Nanobody mutations against a Cyanovirin-N domain-containing protein

The target is a Cyanovirin-N domain-containing protein from Ceratobasidium theobromae.

Target sequence: MHFTNLLAFAGASLVAVSGVQAANNFGTTCNSITMTSNNVLRASCRKVNGSYSTSTLDLNRCVVNNSGNLGCQSNGNYAYSCNYCGLVGSGSTTMSCQCSPGGHYTTLNLNNCVGNNDGSLTC

Starting nanobody: QVQLQESGGGLVQAGGSLRLSCAASGSGVSIKFATWYRQAPGKQREWVATMIPGDTIEYASSVEGRFTLSRDNAKNTVYLQMNSLKPEDTAVYYCNLYLGNVHYWGQGTQVTVSS

The predicted pose of the binder on its target:
């Protein structure tokens, strides 16, 4: 194996392996991404061993409503003041809600907050 | 997969009227939870009117009494009747359909109100 091919392959392999134990960017290693309620994310995520595991995550642990704008924050409890939450298109990593005050439409790319820990959604 | 197409925008003089349409297509479409938003240049997207399940309709205070939200289930279409239009109503109007914990958006239709 030549160094040039090893470097390119090794670089891609390192990125792919790190993606299954990462604190964010869950969308790169997970599929079948849905929300099952106003605050629960579900996805099938790749494990370090290459198999897939389905898990759920209560996004209240990860997302905050900052005066009508969604953001990432541990135990932000956004769903107490946000309703009608859902992905922007089937299988998207972007969530939108109507949030107090004012009932404004607001979005958040959940890749900013959510990762994959060996097949389990995490934040 | 659901797709939305807005139409009915255009140029109108102040005091005039327009009716916007938002036609939904795709499998499993049901018009029960629909919202109109608008966005003027340099401003954030603003909520205009929402139809909630059970036919409750809510309006932003800036449009209440002038705008009327309705639907035609046979055509899978939501309408925004806009009367007594003002230059401040100038914006791109976006339709949103909330279905199955997913938000679907159209491309928007331009409304321009001249003084």
């Amino acid at each position: 194996m030549h160094f040039t091919n090893l470097l390119a392959f090794a670089g891609a392999s390192l990125v792919a392996v790190s993606g299954v134990q990462a604190a964010n960017n869950f969308g790169t290693t997970c599929n079948s991404i849905t929300m099952t309620s106003n605050n629960v994310l579900r996805a099938s995520c790749r494990k370090v061993n290459g198999s897939y595991s389905t898990s759920t995550l209560d996004l209240n642990r990860c997302v905050v409503n900052n005066s009508g704008n969604l953001g990432c924050q541990s135990n932000g409890n956004y769903a107490y003041s946000c309703n009608y939450c859902g992905l922007v298109g089937s299988g998207s990593t972007t969530m939108s809600c109507q949030c107090s005050p004012g009932g404004h439409y607001t979005t958040l790319n959940l890749n900013n907050c959510v990762g994959n820990n060996d097949g389990s959604l995490t934040c | 997969q659901v797709q939305l197409q807005e139409s009915g925008g255009g140029l109108v003089q102040a005091g005039g009227s327009l009716r916007l349409s938002c036609a939904a297509s795709g499998s499993g479409v049901s018009i029960k939870f629909a919202t109109w938003y608008r966005q003027a240049p340099g401003k954030q997207r603003e909520w205009v009117a929402t139809m909630i399940p059970g036919d409750t309709i809510e309006y932003a205070s800036s449009v209440e009494g002038r705008f009327t939200l309705s639907r035609d289930n046979a055509k899978n279409t939501v309408y925004l009747q806009m009367n007594s239009l003002k230059p401040e109503d100038t914006a791109v109007y976006y339709c949103n359909l909330y279905l199955g914990n997913v938000h679907y958006w159209g491309q928007g239709t331009q409304v321009t109100v001249s003084s």

The starting design, a single antibody domain with binding loops CDR1, CDR2 and CDR3, has no reliably modelled position on the target. All structures and outcomes here are computed, not measured, and may be mistaken. Residues are numbered sequentially along each chain, without an antibody numbering scheme. Each step mutates the incumbent, the best binder so far, beginning with the starting design.

1. Problem: Is the binder predicted to be worse than the incumbent after F33L+D55G? Solution: No, it is predicted to bind far better, and becomes the incumbent. A defined pose appears, with L33 in CDR1 against target Y84, while G55 in CDR2 makes no lasting contact. Leucine may fit beside that ring better than phenylalanine, but removing aspartate's charge or loosening CDR2 could also matter.

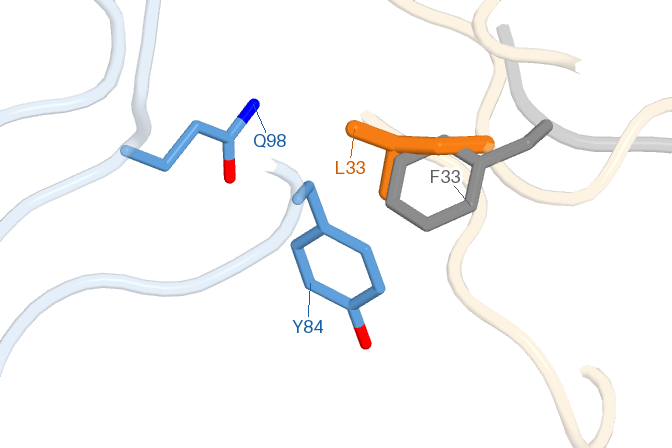
F33L near target Y84 and Q98, with the old side chain gray, the new one orange and target residues blue. Only one of the repeated predictions is pictured each time, with dashes for its possible hydrogen bonds; only those that persist from model to model count as bonds in the text.

2. Problem: Does L33Y+Y104V help or hurt predicted binding? Solution: It hurts, so the incumbent stays. Binder Y33 keeps the contact with target Y84 and adds packing and a hydrogen bond to target Q98. In CDR3, however, V104 loses tyrosine's light touch on target S90, and N101 loses its hydrogen bond to the target's M35 backbone. These losses may outweigh the gain.

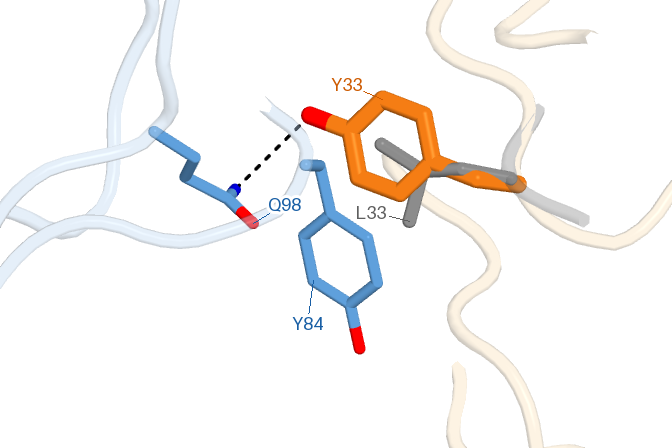
L33Y beside target Y84 and Q98.

3. Problem: Is T35V+Y98S bad news for predicted binding? Solution: Yes, very bad news, and the pair is dropped. No reliable pose remains. In the incumbent, CDR1's T35 only grazes target Q98, whereas CDR3's Y98 lies against target Y84 and C85 and hydrogen-bonds to the C85 backbone. Serine lacks that reach, making it the likelier culprit.

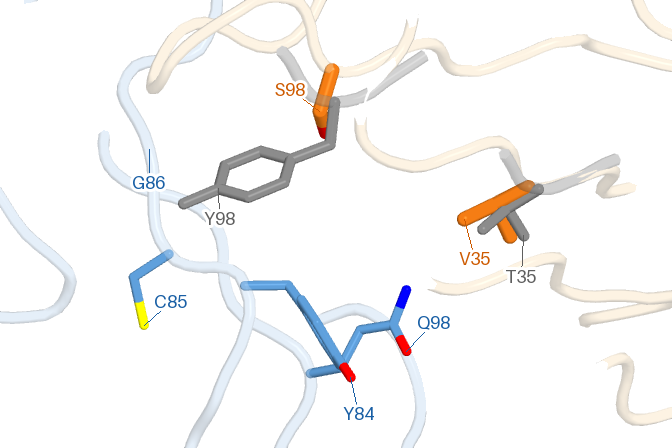
Y98S+T35V near target Y84, C85, G86 and Q98.

4. Problem: With L33V+Y98W, is the binder expected to become less sticky? Solution: Yes, much less, and the incumbent stands. The binder's placement becomes uncertain. Both original residues touch target Y84. Valine shortens one contact, while tryptophan brings a bulkier ring without tyrosine's hydroxyl, so hydrophobic character alone seems insufficient.

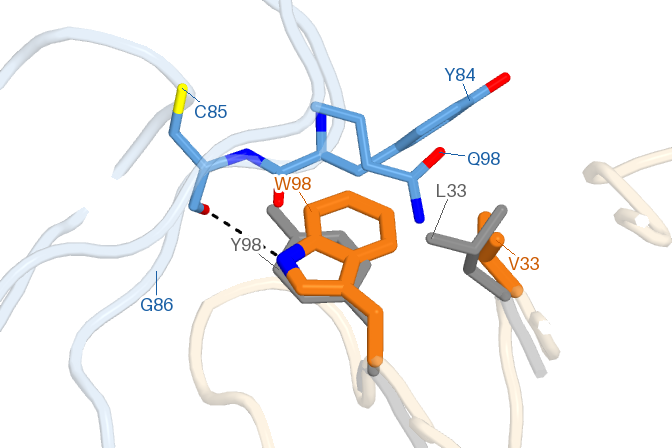
Y98W+L33V near target Y84, C85, G86 and Q98.

5. Problem: Does Y98R+Y104I make a worse binder in the model? Solution: Yes, far worse, and it is set aside. The pose is unresolved. Arginine can donate hydrogen bonds, but puts a flexible, charged chain where a ring meets target Y84 and C85. Isoleucine also removes the tyrosine that brushes target S90.

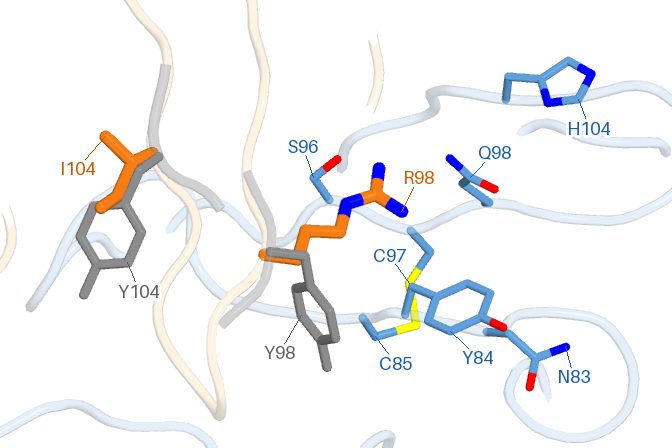
Y98R+Y104I overlaid on the incumbent's pose, near target Y84, C85, S96 and Q98.

6. Problem: Is L33D+Y98G predicted to help or hurt? Solution: It hurts greatly, and neither mutation is kept. The model finds no dependable docking. Glycine deletes the side chain that meets target Y84 and C85, and aspartate puts a charge where leucine covers Y84. Together they probably strip this patch of its nonpolar partners.

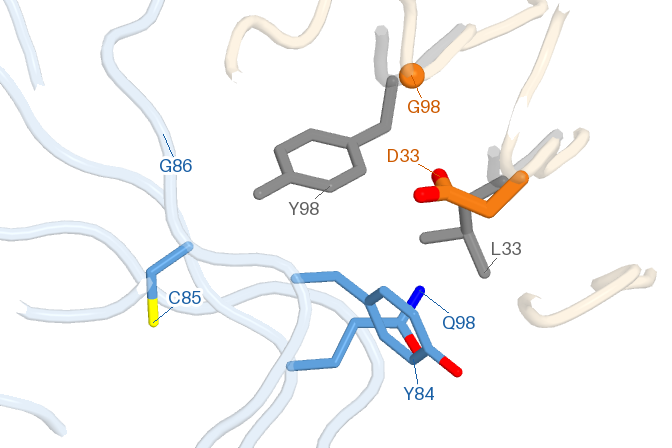
Y98G+L33D overlaid on the incumbent's pose, near target Y84, C85, G86 and Q98.

7. Problem: Is H103Y+Y104Q bad news for modelled binding? Solution: Yes, severely so, and the incumbent remains. No clear pose emerges. In the incumbent, CDR3's H103 hydrogen-bonds to the backbone of target Y84 and S96, rests on G86 and S96, and pairs its own backbone with L87 and G89. Tyrosine probably cannot reproduce this compact network, though Q104 may also contribute.

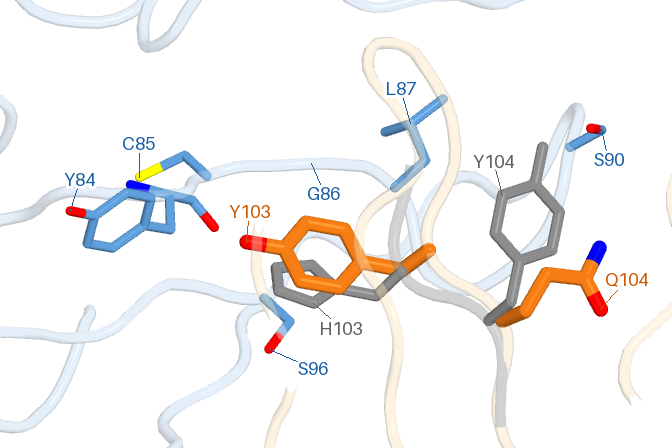
H103Y+Y104Q overlaid on the incumbent's pose, near target Y84, G86, L87, S90 and S96.

8. Problem: Does V102S+H103L lower the binder's predicted stickiness? Solution: Yes, sharply, and it is discarded. The binder has no settled position. Serine offers less nonpolar surface than the CDR3 valine resting on target G89. Leucine has roughly histidine's bulk but no ring nitrogens to bond with the target backbone.

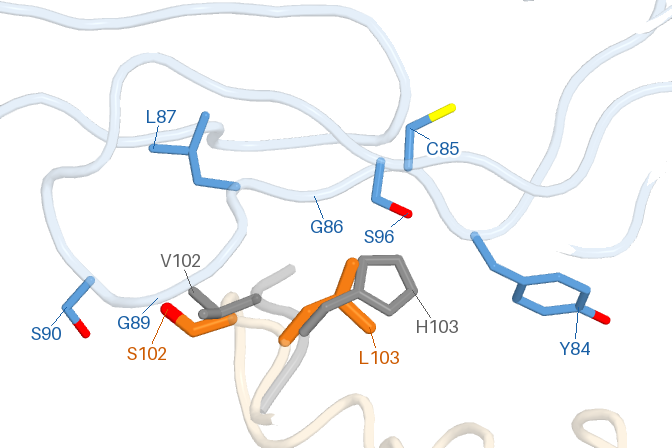
H103L+V102S overlaid on the incumbent's pose, near target Y84, G86, G89 and S96.

9. Problem: Is the binder computed to be worse after T50S+Y98T? Solution: Yes, far worse, so the incumbent holds. Its docking becomes unreliable. T50 in CDR2 only skims target Q98, so trimming it seems the smaller change. Threonine at binder 98 retains a hydroxyl, but probably too far from the target's C85 backbone.

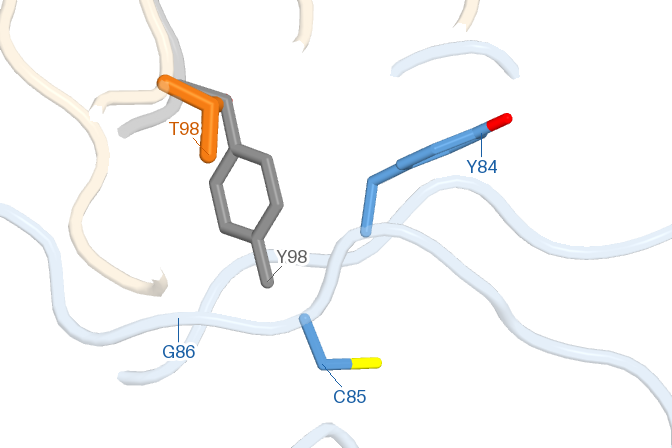
Y98T overlaid on the incumbent's pose, near target Y84, C85 and G86.

10. Problem: Does T35S+Y98F help or hurt in the prediction? Solution: It hurts badly and is not carried forward. Even these conservative mutations leave the pose in doubt. Phenylalanine keeps the ring but lacks the hydroxyl, suggesting that the bond to target C85 matters. T35S, beside target Q98, prevents a clean attribution.

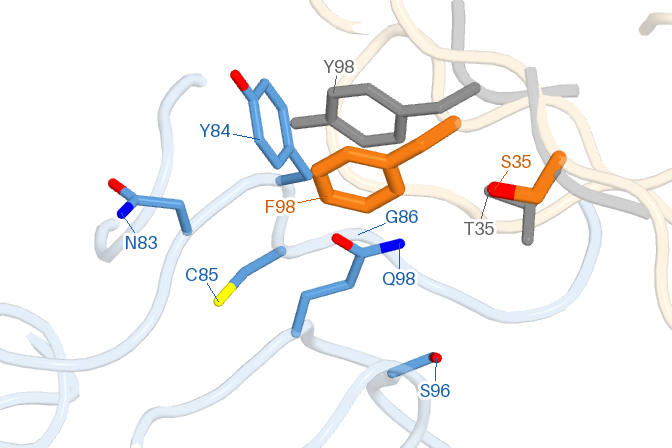
Y98F+T35S overlaid on the incumbent's pose, near target Y84, C85, S96 and Q98.

11. Problem: Is P53Q+V102G bad news for expected binding? Solution: Yes, very bad news, and the incumbent stays. The model cannot place this variant with confidence. The mutations remove CDR2's proline from target Y84 and CDR3's valine from target G89. Both replacements allow more backbone motion, which may unsettle the loops.

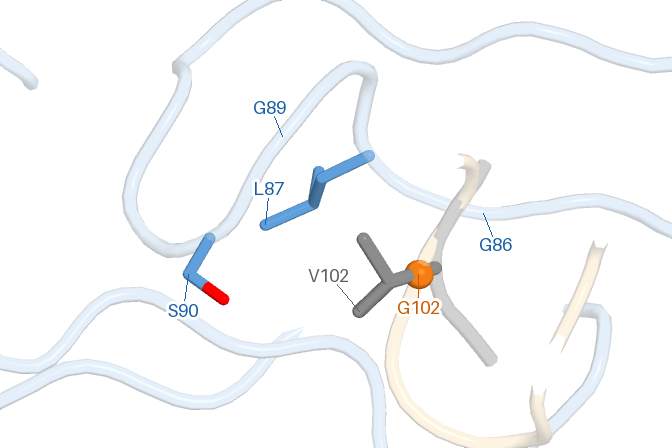
V102G overlaid on the incumbent's pose, near target G86, L87, G89 and S90.

12. Problem: With L33E+E58W+Y104Q, does predicted stickiness fall? Solution: Yes, steeply, and all are dropped. No trustworthy pose results. Glutamate brings a charge to the leucine's place against target Y84, a plausible cost. Binder E58 in CDR2 has no lasting contact to lose and Y104 only a faint one with target S90, though indirect effects remain possible.

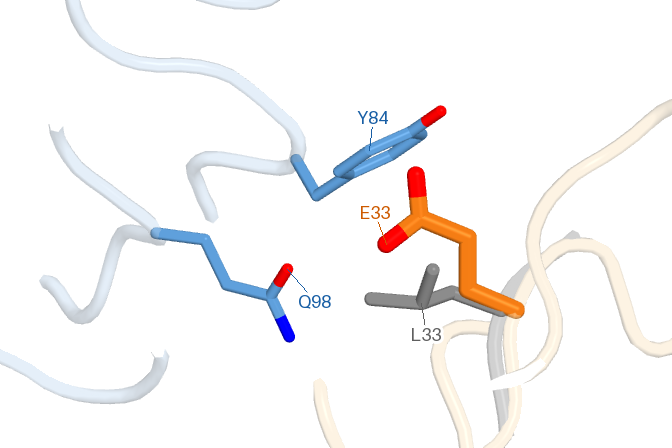
L33E overlaid on the incumbent's pose, near target Y84 and Q98.

13. Problem: Is L33S+I52M predicted to bind worse than the incumbent? Solution: Yes, far worse, and it is passed over. Binder S33 trades packing against target Y84 for a hydrogen bond to target Y105. In CDR2, M52 keeps isoleucine's Y84 contact and also reaches target Q98. Binder Y37 and N101 lose their bonds to the backbone of target H104 and M35, respectively, suggesting a disturbance across the interface.

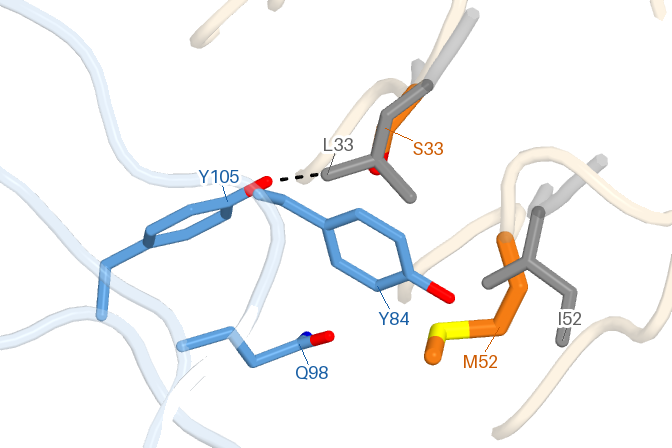
I52M+L33S near target Y84, Q98 and Y105.

14. Problem: Does I52T+N101F help or hurt computed binding? Solution: It helps, giving a new incumbent. Binder F101 gives up asparagine's hydrogen bonds to the backbone of target M35 and T36, but spreads across M35, T36 and S37 and keeps the backbone pairing with L87. Binder T52 now only grazes target Y84. The ring's broader coverage of the strand is the likelier benefit, though it is not tested alone.

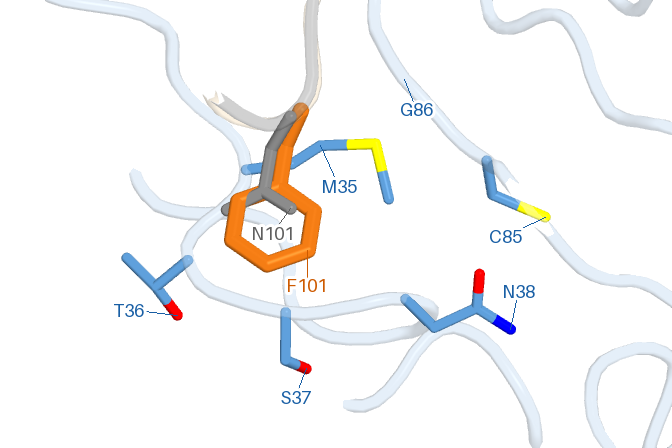
N101F near target M35, T36, S37 and N38.

15. Problem: Is Y98L+F101M+H103L bad news for predicted binding? Solution: Yes, very bad news, and the incumbent is retained. The binder adopts a different pose: L98 meets target Y80, the M101 backbone bonds to target S100, and L103 touches target N65. Losing these CDR3 rings apparently gives up the site spanning target M35 and Y84 to G89, and the new contacts do not compensate.

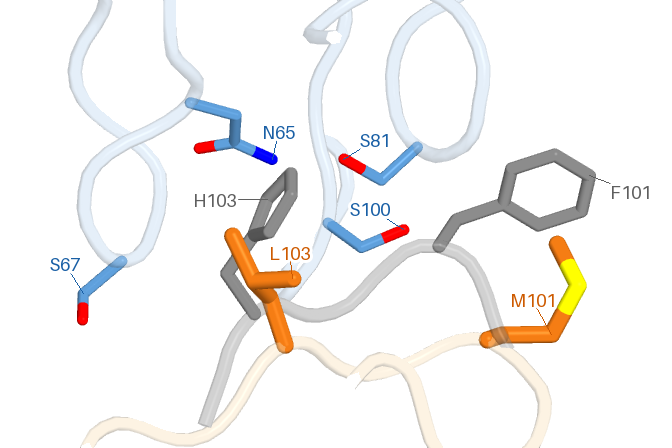
H103L+F101M with the old binder overlaid on the new pose, near target N65, S67, S81 and S100.

16. Problem: Is the Y98A+F101T variant expected to be less sticky? Solution: Yes, much less, so it is left behind. Its position is uncertain. Alanine lacks the ring and hydroxyl that engage target Y84 and C85, and threonine probably covers little of the target strand from M35 to S37.

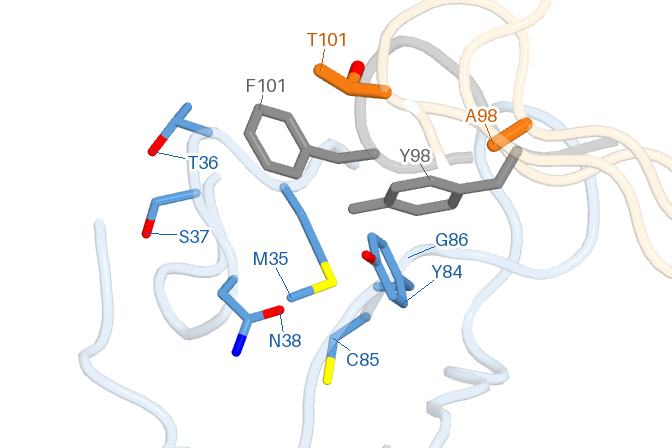
F101T+Y98A overlaid on the incumbent's pose, near target M35, T36, S37, Y84 and C85.

17. Problem: Is the binder predicted to be worse after S30P+T52L+I57T? Solution: No, it is predicted to bind better, and takes over as incumbent. Binder L52 restores full contact with target Y84, as suits a larger nonpolar side chain. In the framework, R45 now rests against target Y105 and W105 hydrogen-bonds to it. Binder positions 30 (CDR1) and 57 (CDR2) have no persistent contact before or after, but may shape the loops, so leucine cannot take sole credit.

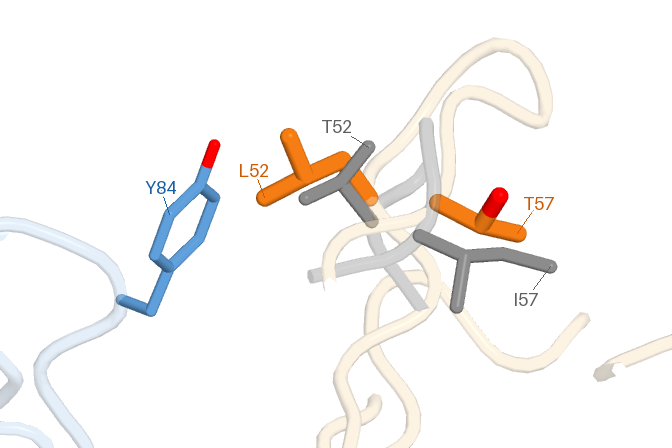
T52L+I57T with target Y84.

18. Problem: Does L33H+L52T+P53K help or hurt modelled binding? Solution: It hurts, and the incumbent stays. Binder H33 keeps target Y84 and adds packing and a hydrogen bond to target Y105, which binder H103 also reaches. But T52 only brushes Y84, and K53 loses proline's contact with it. Framework contacts from Y37 and W47 to target H104, and from R45 to target Y105, vanish. Those losses probably dominate.

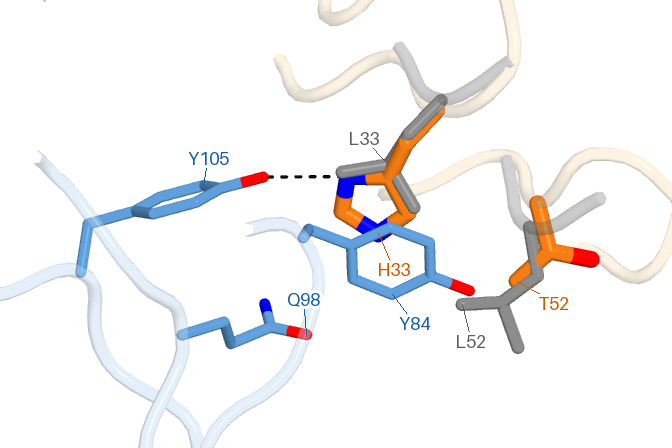
L33H+L52T near target Y84, Q98 and Y105.

19. Problem: Is V102L+H103S bad news for computed binding? Solution: Yes, very bad news, and it is not kept. The pose is no longer well defined. Leucine may crowd target G89 and S90, where valine sits, and serine is probably too short to replace histidine's bonds to the backbone of target Y84 and S96.

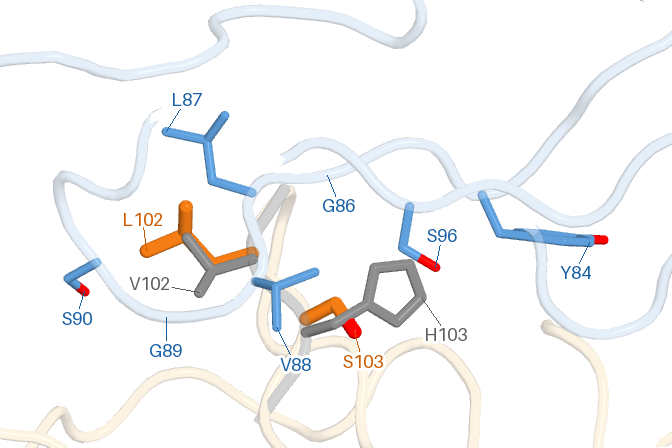
H103S+V102L overlaid on the incumbent's pose, near target Y84, G86, G89, S90 and S96.

The overall best design comes from step 17 and carries S30P+F33L+I52L+D55G+I57T+N101F. It is predicted to bind far better than the start, with a confidently modelled interface.

Final nanobody: QVQLQESGGGLVQAGGSLRLSCAASGSGVPIKLATWYRQAPGKQREWVATMLPGGTTEYASSVEGRFTLSRDNAKNTVYLQMNSLKPEDTAVYYCNLYLGFVHYWGQGTQVTVSS

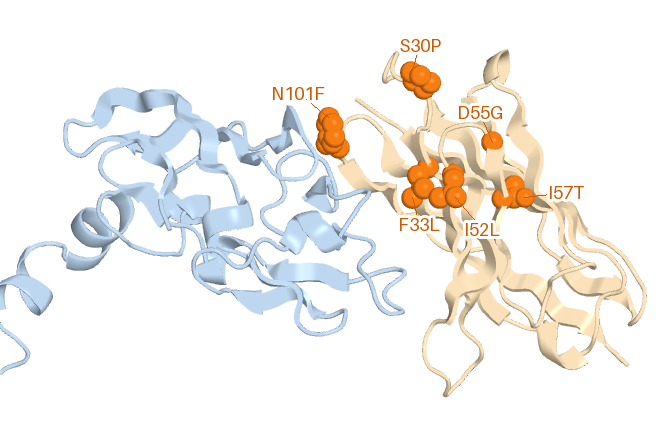
The final complex, with the target pale blue, the binder pale orange and side chains that differ from the start as orange spheres.

What does this target want? Every step combines mutations, so individual preferences are inferences. The predictions favor a nonpolar cluster of binder L33, L52 and P53 around target Y84, completed by a tyrosine at binder 98 that also bonds to the C85 backbone. Further along CDR3, they favor phenylalanine at 101 over target M35 to S37, a compact valine at 102 against target G89 and S90, and histidine at 103 for bonds to the backbone of target Y84 and S96. The backbones of binder 101 and 103 also pair with target L87, and that of 103 with G89.

Around this core, binder Y37, R45, W47 and W105 engage target H104 and Y105, while binder T35 and Y104 hydrogen-bond to target Q98 and S90, respectively. The predictions argue against replacing binder Y98, V102 or H103, even with similar residues, and against a charge at binder 33. They also discourage trading established contacts for a new hydrogen bond at 33: every variant that gains one there loses contacts elsewhere and is predicted to bind worse.